# A nanobody against an LLM class flavin-dependent oxidoreductase

The target is an LLM class flavin-dependent oxidoreductase from Actinomycetes.

Target sequence: MRAAWRDAGREGEPRFAALNHFSLGDTEEQSRAYLLDYYEPMGREVAEMIAGGAHRSAQAIKEVIAGFAEIGVDELVLDPTVSDPAQVGLLAEVAL

Starting nanobody, numbered sequentially: EVQLVESGGGLVQAGGSLRLSCVASGIPIGLHLMAWYRQPPGNERDWVATIWEGRTPYADSVKGRFTVSRDNAKNTLYLQMNSLEPEDTATYYCWDFDFDIWGQGTLVTVSS

Every structure and outcome here comes from computational prediction, and none from an assay.

## CDR3 and CDR2 at the target's strand and helices

The first variant is F97Y, in CDR3, where the phenylalanine rests against target H21, Y39 and I50. For binding, the mutation is predicted to be inconsequential. Tyrosine keeps those contacts and adds hydrogen bonds to target H21 and R2, but binder D98 loses its backbone bond to target L19. Gains and losses may cancel, and the starting design remains the incumbent, the best so far.

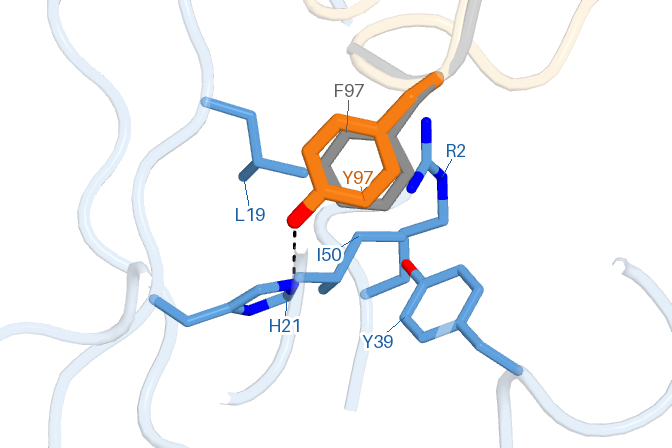
F97Y (old side chain gray, new orange) among target R2, L19, H21, Y39 and I50 (blue), with the old binder laid onto the new pose. The close-ups each come from a single predicted structure, whose polar contacts are dashed; the text counts only contacts that most of the models share.

T50I changes a CDR2 residue that touches target M49. The binder bearing it is predicted to perform like the incumbent. Isoleucine also reaches target E45 and V46, but the extra packing brings no evident benefit and is not kept.

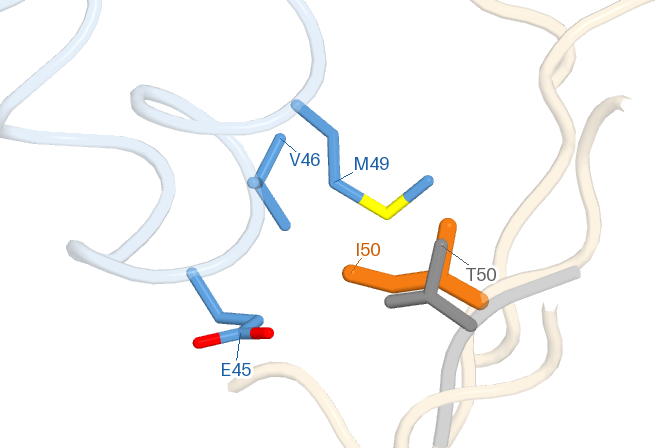
T50I beside target E45, V46 and M49.

D98K reverses the charge of the CDR3 residue whose backbone pairs with target L19. The predicted affinity trails the incumbent's. No reliable pose emerges, though a long cation may suit this largely nonpolar spot poorly.

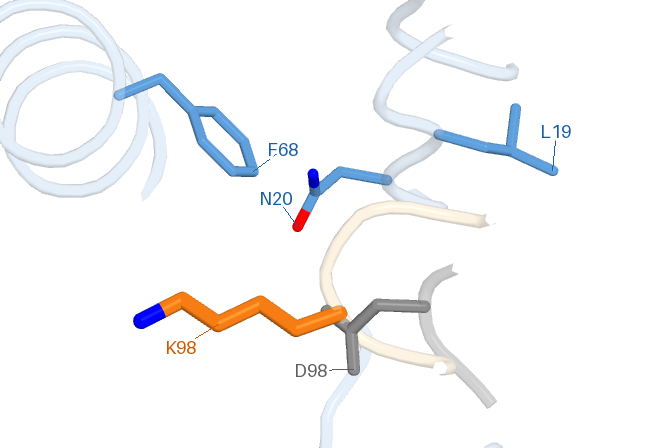
D98K near target L19, N20 and F68.

L33I and W52L come together. CDR1's L33 grazes target M49 and I50, while CDR2's W52 lies on target M49 and G53. With the incumbent as baseline, the pair lowers predicted affinity. The pose is uncertain, and neither mutation can be blamed alone.

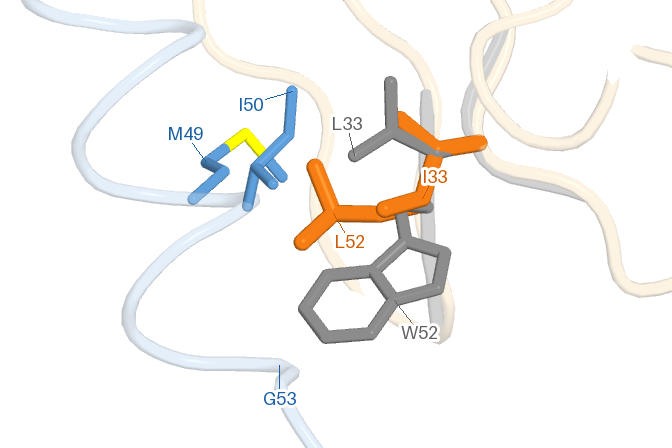
W52L and L33I laid onto the earlier pose, with target M49, I50 and G53.

D98Y returns to the aspartate paired with target L19. If it is made, the binder is expected to bind better. Tyrosine preserves the backbone bond and adds packing on target A18 and F68, probably covering nonpolar surface that aspartate leaves unused. This variant becomes the incumbent.

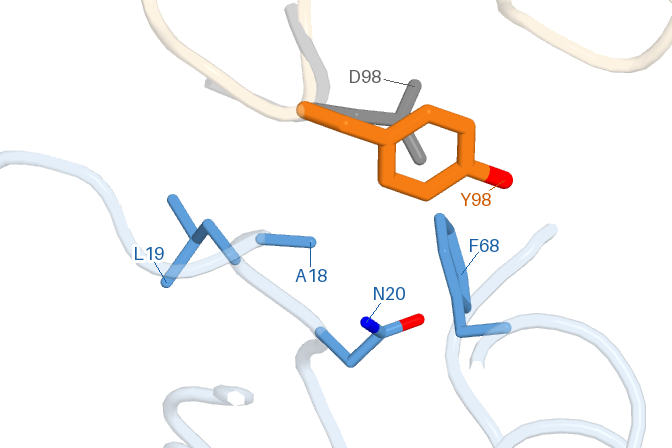
D98Y with target A18, L19, N20 and F68.

## The loops around target F16, F68 and M49

H32W and F99T are tried together. CDR1's H32 only brushes target F68 and I71, and CDR3's F99 covers target F16, A17, A18 and V73. In the model, this binder engages the target far more tightly than the incumbent does. W32 packs against target F16, F68 and I71, while T99 retains only F16. Binder I27, P28 and F97 gain contacts with target F16, V73 and L19, respectively. The smaller threonine may make room for CDR1 and its new indole, though the credit cannot be divided. Both mutations carry forward.

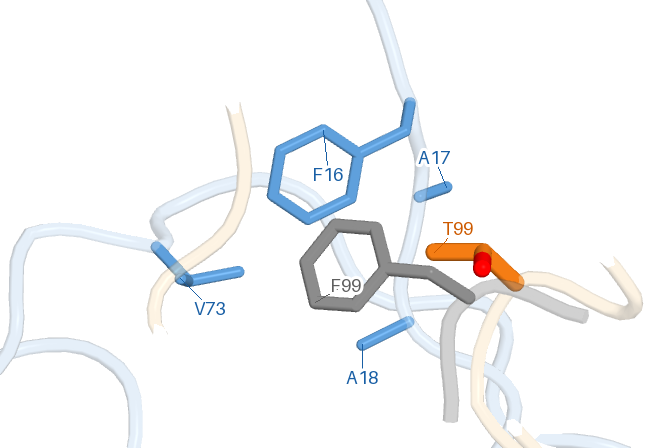
F99T with target F16, A17, A18 and V73.

Next come I27V, at a residue touching target F16, and Y98F, at the tyrosine on target A18, L19 and F68. The pair is predicted to be very harmful to binding. Both side chains keep their packing partners, but the backbone bond to target L19 disappears, as does binder P28's contact with target V73. Removing a methyl and a hydroxyl may be enough to unsettle both loops.

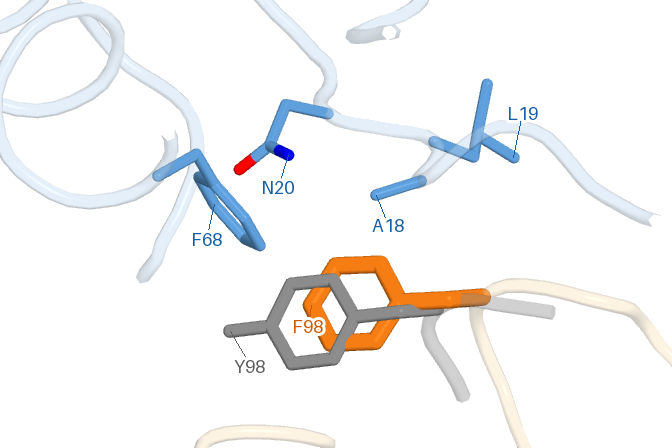
Y98F with target A18, L19, N20 and F68.

W52M replaces the ring lying on target M49 and G53. The variant is predicted to underperform the incumbent badly. Methionine holds only M49, while binder W32 loses target F16 and F68, and binder P28 loses target V73. Position 52 thus seems to influence how CDR1 sits.

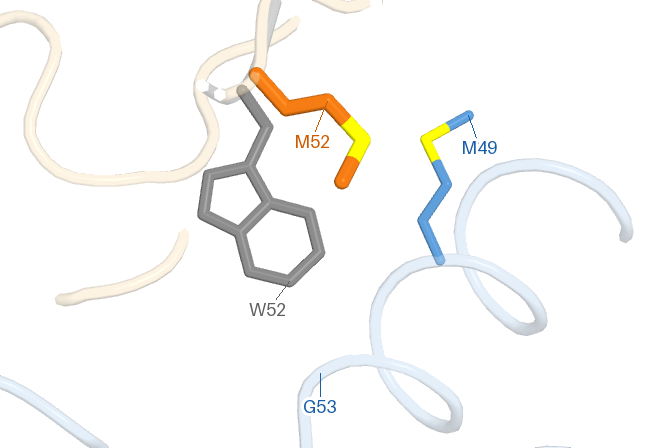
W52M beside target M49 and G53.

One variant combines P28V, R55M, F97I and Y98F. The original residues touch, in turn, target V73; M49; L19, H21, Y39 and I50; and A18, L19 and F68. Its predicted affinity falls far below the incumbent's. No dependable pose remains to show which mutation matters most.

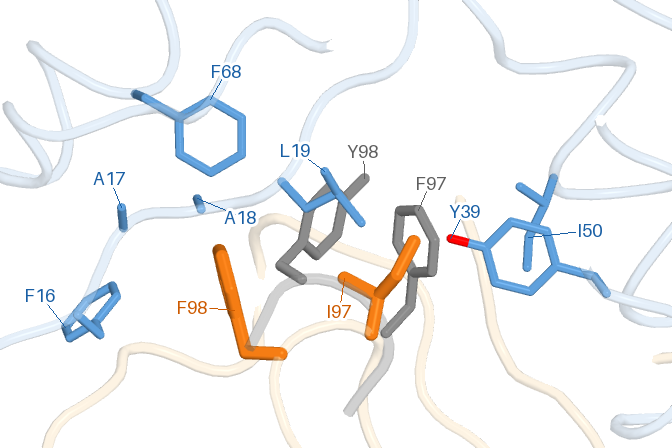
Y98F and F97I laid onto the earlier pose, with target F16, A17, A18, L19, Y39, I50 and F68.

## The rim of CDR1 and the CDR2 face

G26E adds a side chain where glycine skims target F16. Predicted affinity stays at the incumbent's baseline. The glutamate only grazes target R15 and F16, probably too peripheral a contact to matter, and is not adopted.

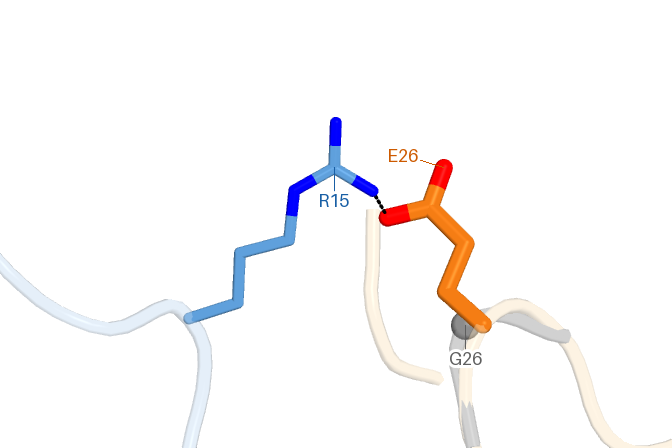
G26E near target R15.

G26E is now paired with W52D, replacing the tryptophan on target M49 and G53. With both made, the binder is expected to bind about equally well, so the incumbent stands. E26 forms a salt bridge with target R15, and D52 still touches target M49. A large ring at 52 appears dispensable, although the salt bridge could mask a cost.

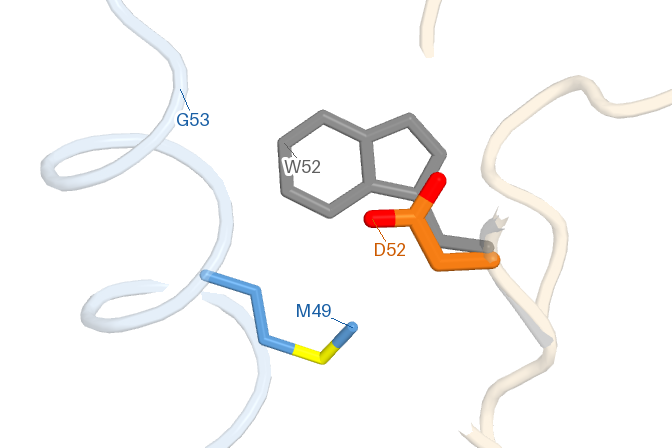
W52D beside target M49 and G53.

T50S, R55Y and P57F alter three CDR2 residues on target M49, and Y98I replaces the ring on target A18 and F68. This binder is predicted to engage far less tightly than the incumbent. Its pose is unresolved, so contacts cannot explain the loss.

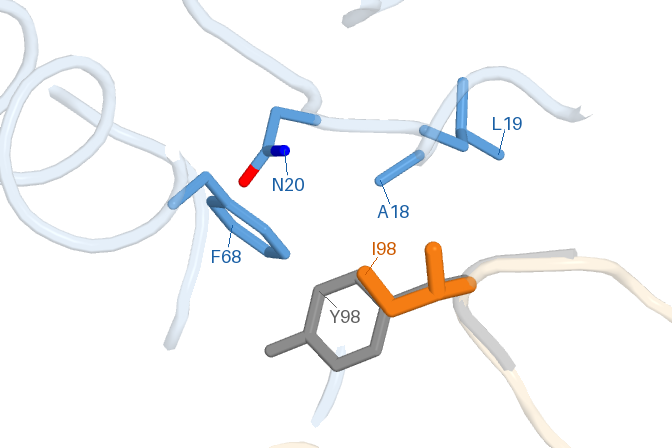
Y98I laid onto the earlier pose, with target A18, L19, N20 and F68.

G26E and W52D return, at the sites near target F16 and M49, alongside E53D and G54E, at CDR2 positions with no lasting target contact. The set is predicted to benefit binding and becomes the incumbent. E26 merely grazes target F16, D52 touches target M49, and binder D53 and E54 make no stable contact. Since the first two mutations were neutral together, the added pair probably tips the balance, perhaps through loop shape or charge. The contacts do not explain it.

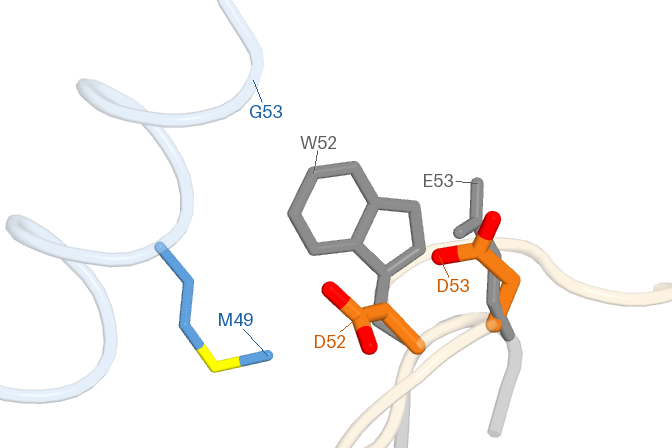
W52D and E53D with target M49 and G53.

## The hydrophobic patch and its neighbouring loops

Y98N and T99H change the CDR3 residues on target A18, L19 and F68, and on target F16, respectively. The variant is predicted to underperform the incumbent by a wide margin. The pose shifts: N98 hydrogen-bonds to the backbone of target A17 and L19 but no longer reaches F68, and H99 finds no regular partner. Binder V2 and I27 also leave target F16. The new polar bonds apparently cannot repay the lost packing.

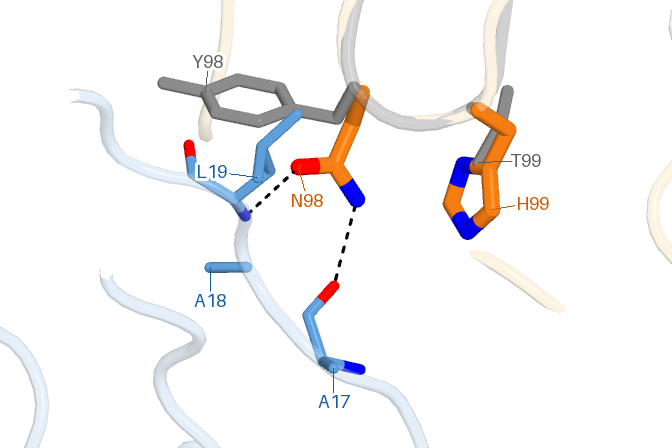
Y98N and T99H with target A17, A18 and L19, the old binder laid onto the new pose.

W32Q replaces the indole on target F16, F68 and I71, while L33V, T50L and D52M change residues on target M49. The computed affinity trails the incumbent's by far. No credible pose results; losing the indole is a plausible cause, but it is not isolated.

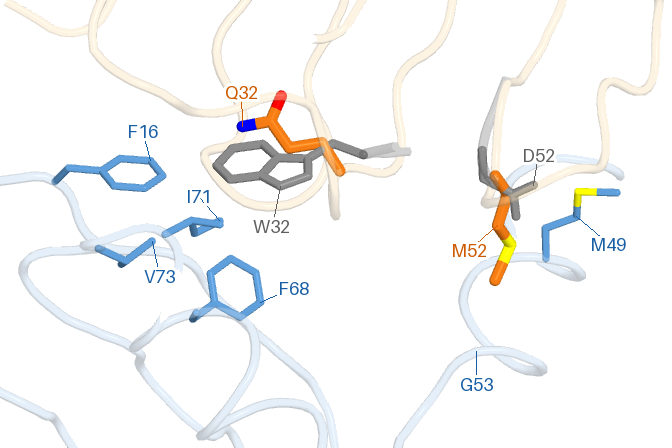
W32Q and D52M with target F16, M49, G53, F68, I71 and V73.

P28T, D52G, P57G and F97L are combined. P28 touches target I71 and V73, D52 and P57 touch target M49, and F97 sits among target L19, H21, Y39 and I50. Relative to the incumbent, the set sharply lowers predicted affinity. The binder shifts, its V2, I27 and W32 all leave target F16, both glycines largely release target M49, and L97 loses target L19. Removing two prolines and adding two glycines may also loosen the loops.

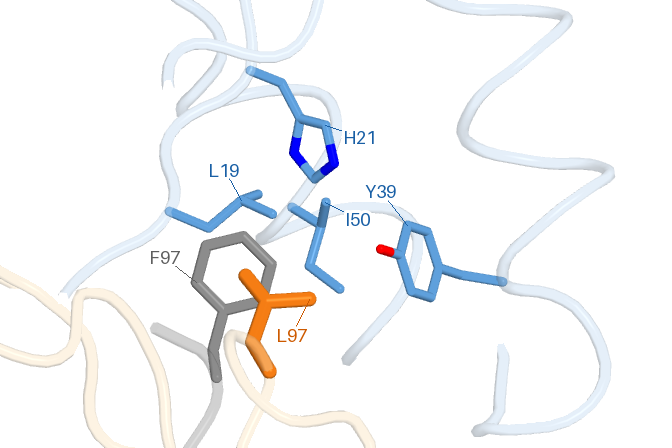
F97L with target L19, H21, Y39 and I50.

D52T alone changes the aspartate on target M49. If it is made, the binder is predicted to bind much worse. Threonine still touches M49, yet binder W32 loses target F16, F68 and I71. As with W52M, the damage seems to travel to CDR1, and side-chain size alone does not account for it.

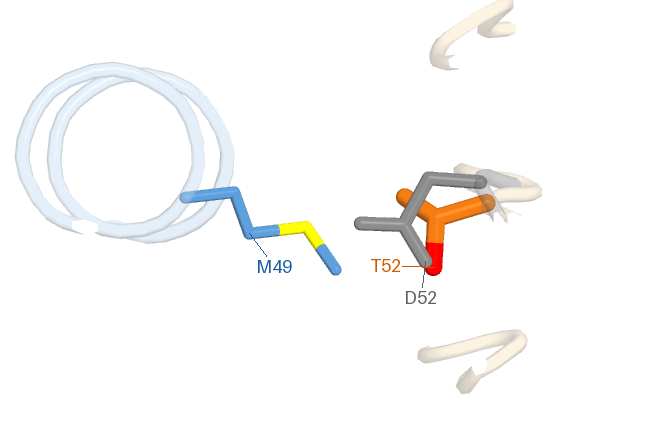
D52T beside target M49.

I27T and Y98L alter the residues packed on target F16 and on target A18 and F68, respectively. The modelled binder engages less tightly than the incumbent. L98 keeps the backbone bond to target L19 but loses its packing, T27 only skirts target V73, and binder W32 leaves target F16, F68 and I71. The backbone bond seems insufficient without the surrounding nonpolar contacts.

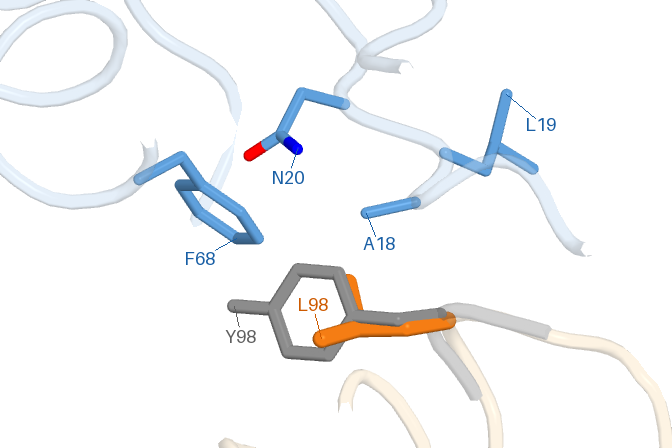
Y98L with target A18, L19, N20 and F68.

## What the target wants from a binder

The best design carries G26E, H32W, W52D, E53D, G54E, D98Y and F99T. It is predicted to bind far better than the start, with a confidently modelled interface.

Final sequence: EVQLVESGGGLVQAGGSLRLSCVASEIPIGLWLMAWYRQPPGNERDWVATIDDERTPYADSVKGRFTVSRDNAKNTLYLQMNSLEPEDTATYYCWDFYTDIWGQGTLVTVSS

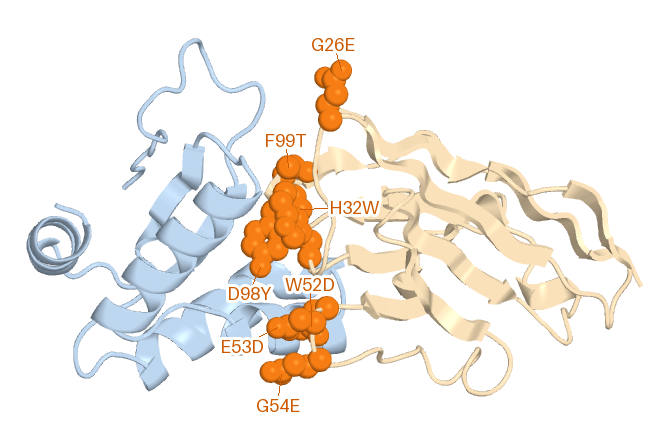
The final complex, with the target pale blue, the binder pale orange and side chains that differ from the start as orange spheres.

The predictions favor covering the target's hydrophobic patch of F16, A18, F68, I71 and V73 with binder W32 and Y98, flanked by nonpolar I27 and P28 and a small T99. Tyrosine at 98 supplies both packing and a backbone bond to target L19. Binder position 97 accepts phenylalanine or tyrosine against target H21, Y39 and I50. Binder Y37, W47, W95 and W102, never varied, cover target M42, E45 and V46.

Near target M49, the predictions favor an acidic CDR2 with aspartate at 52, although tryptophan also serves there. They argue against methionine or threonine at 52, lysine at 98, and combinations that replace Y98 or pull W32 off its patch. Extra contacts at binder positions 26 and 50 bring no predicted gain by themselves.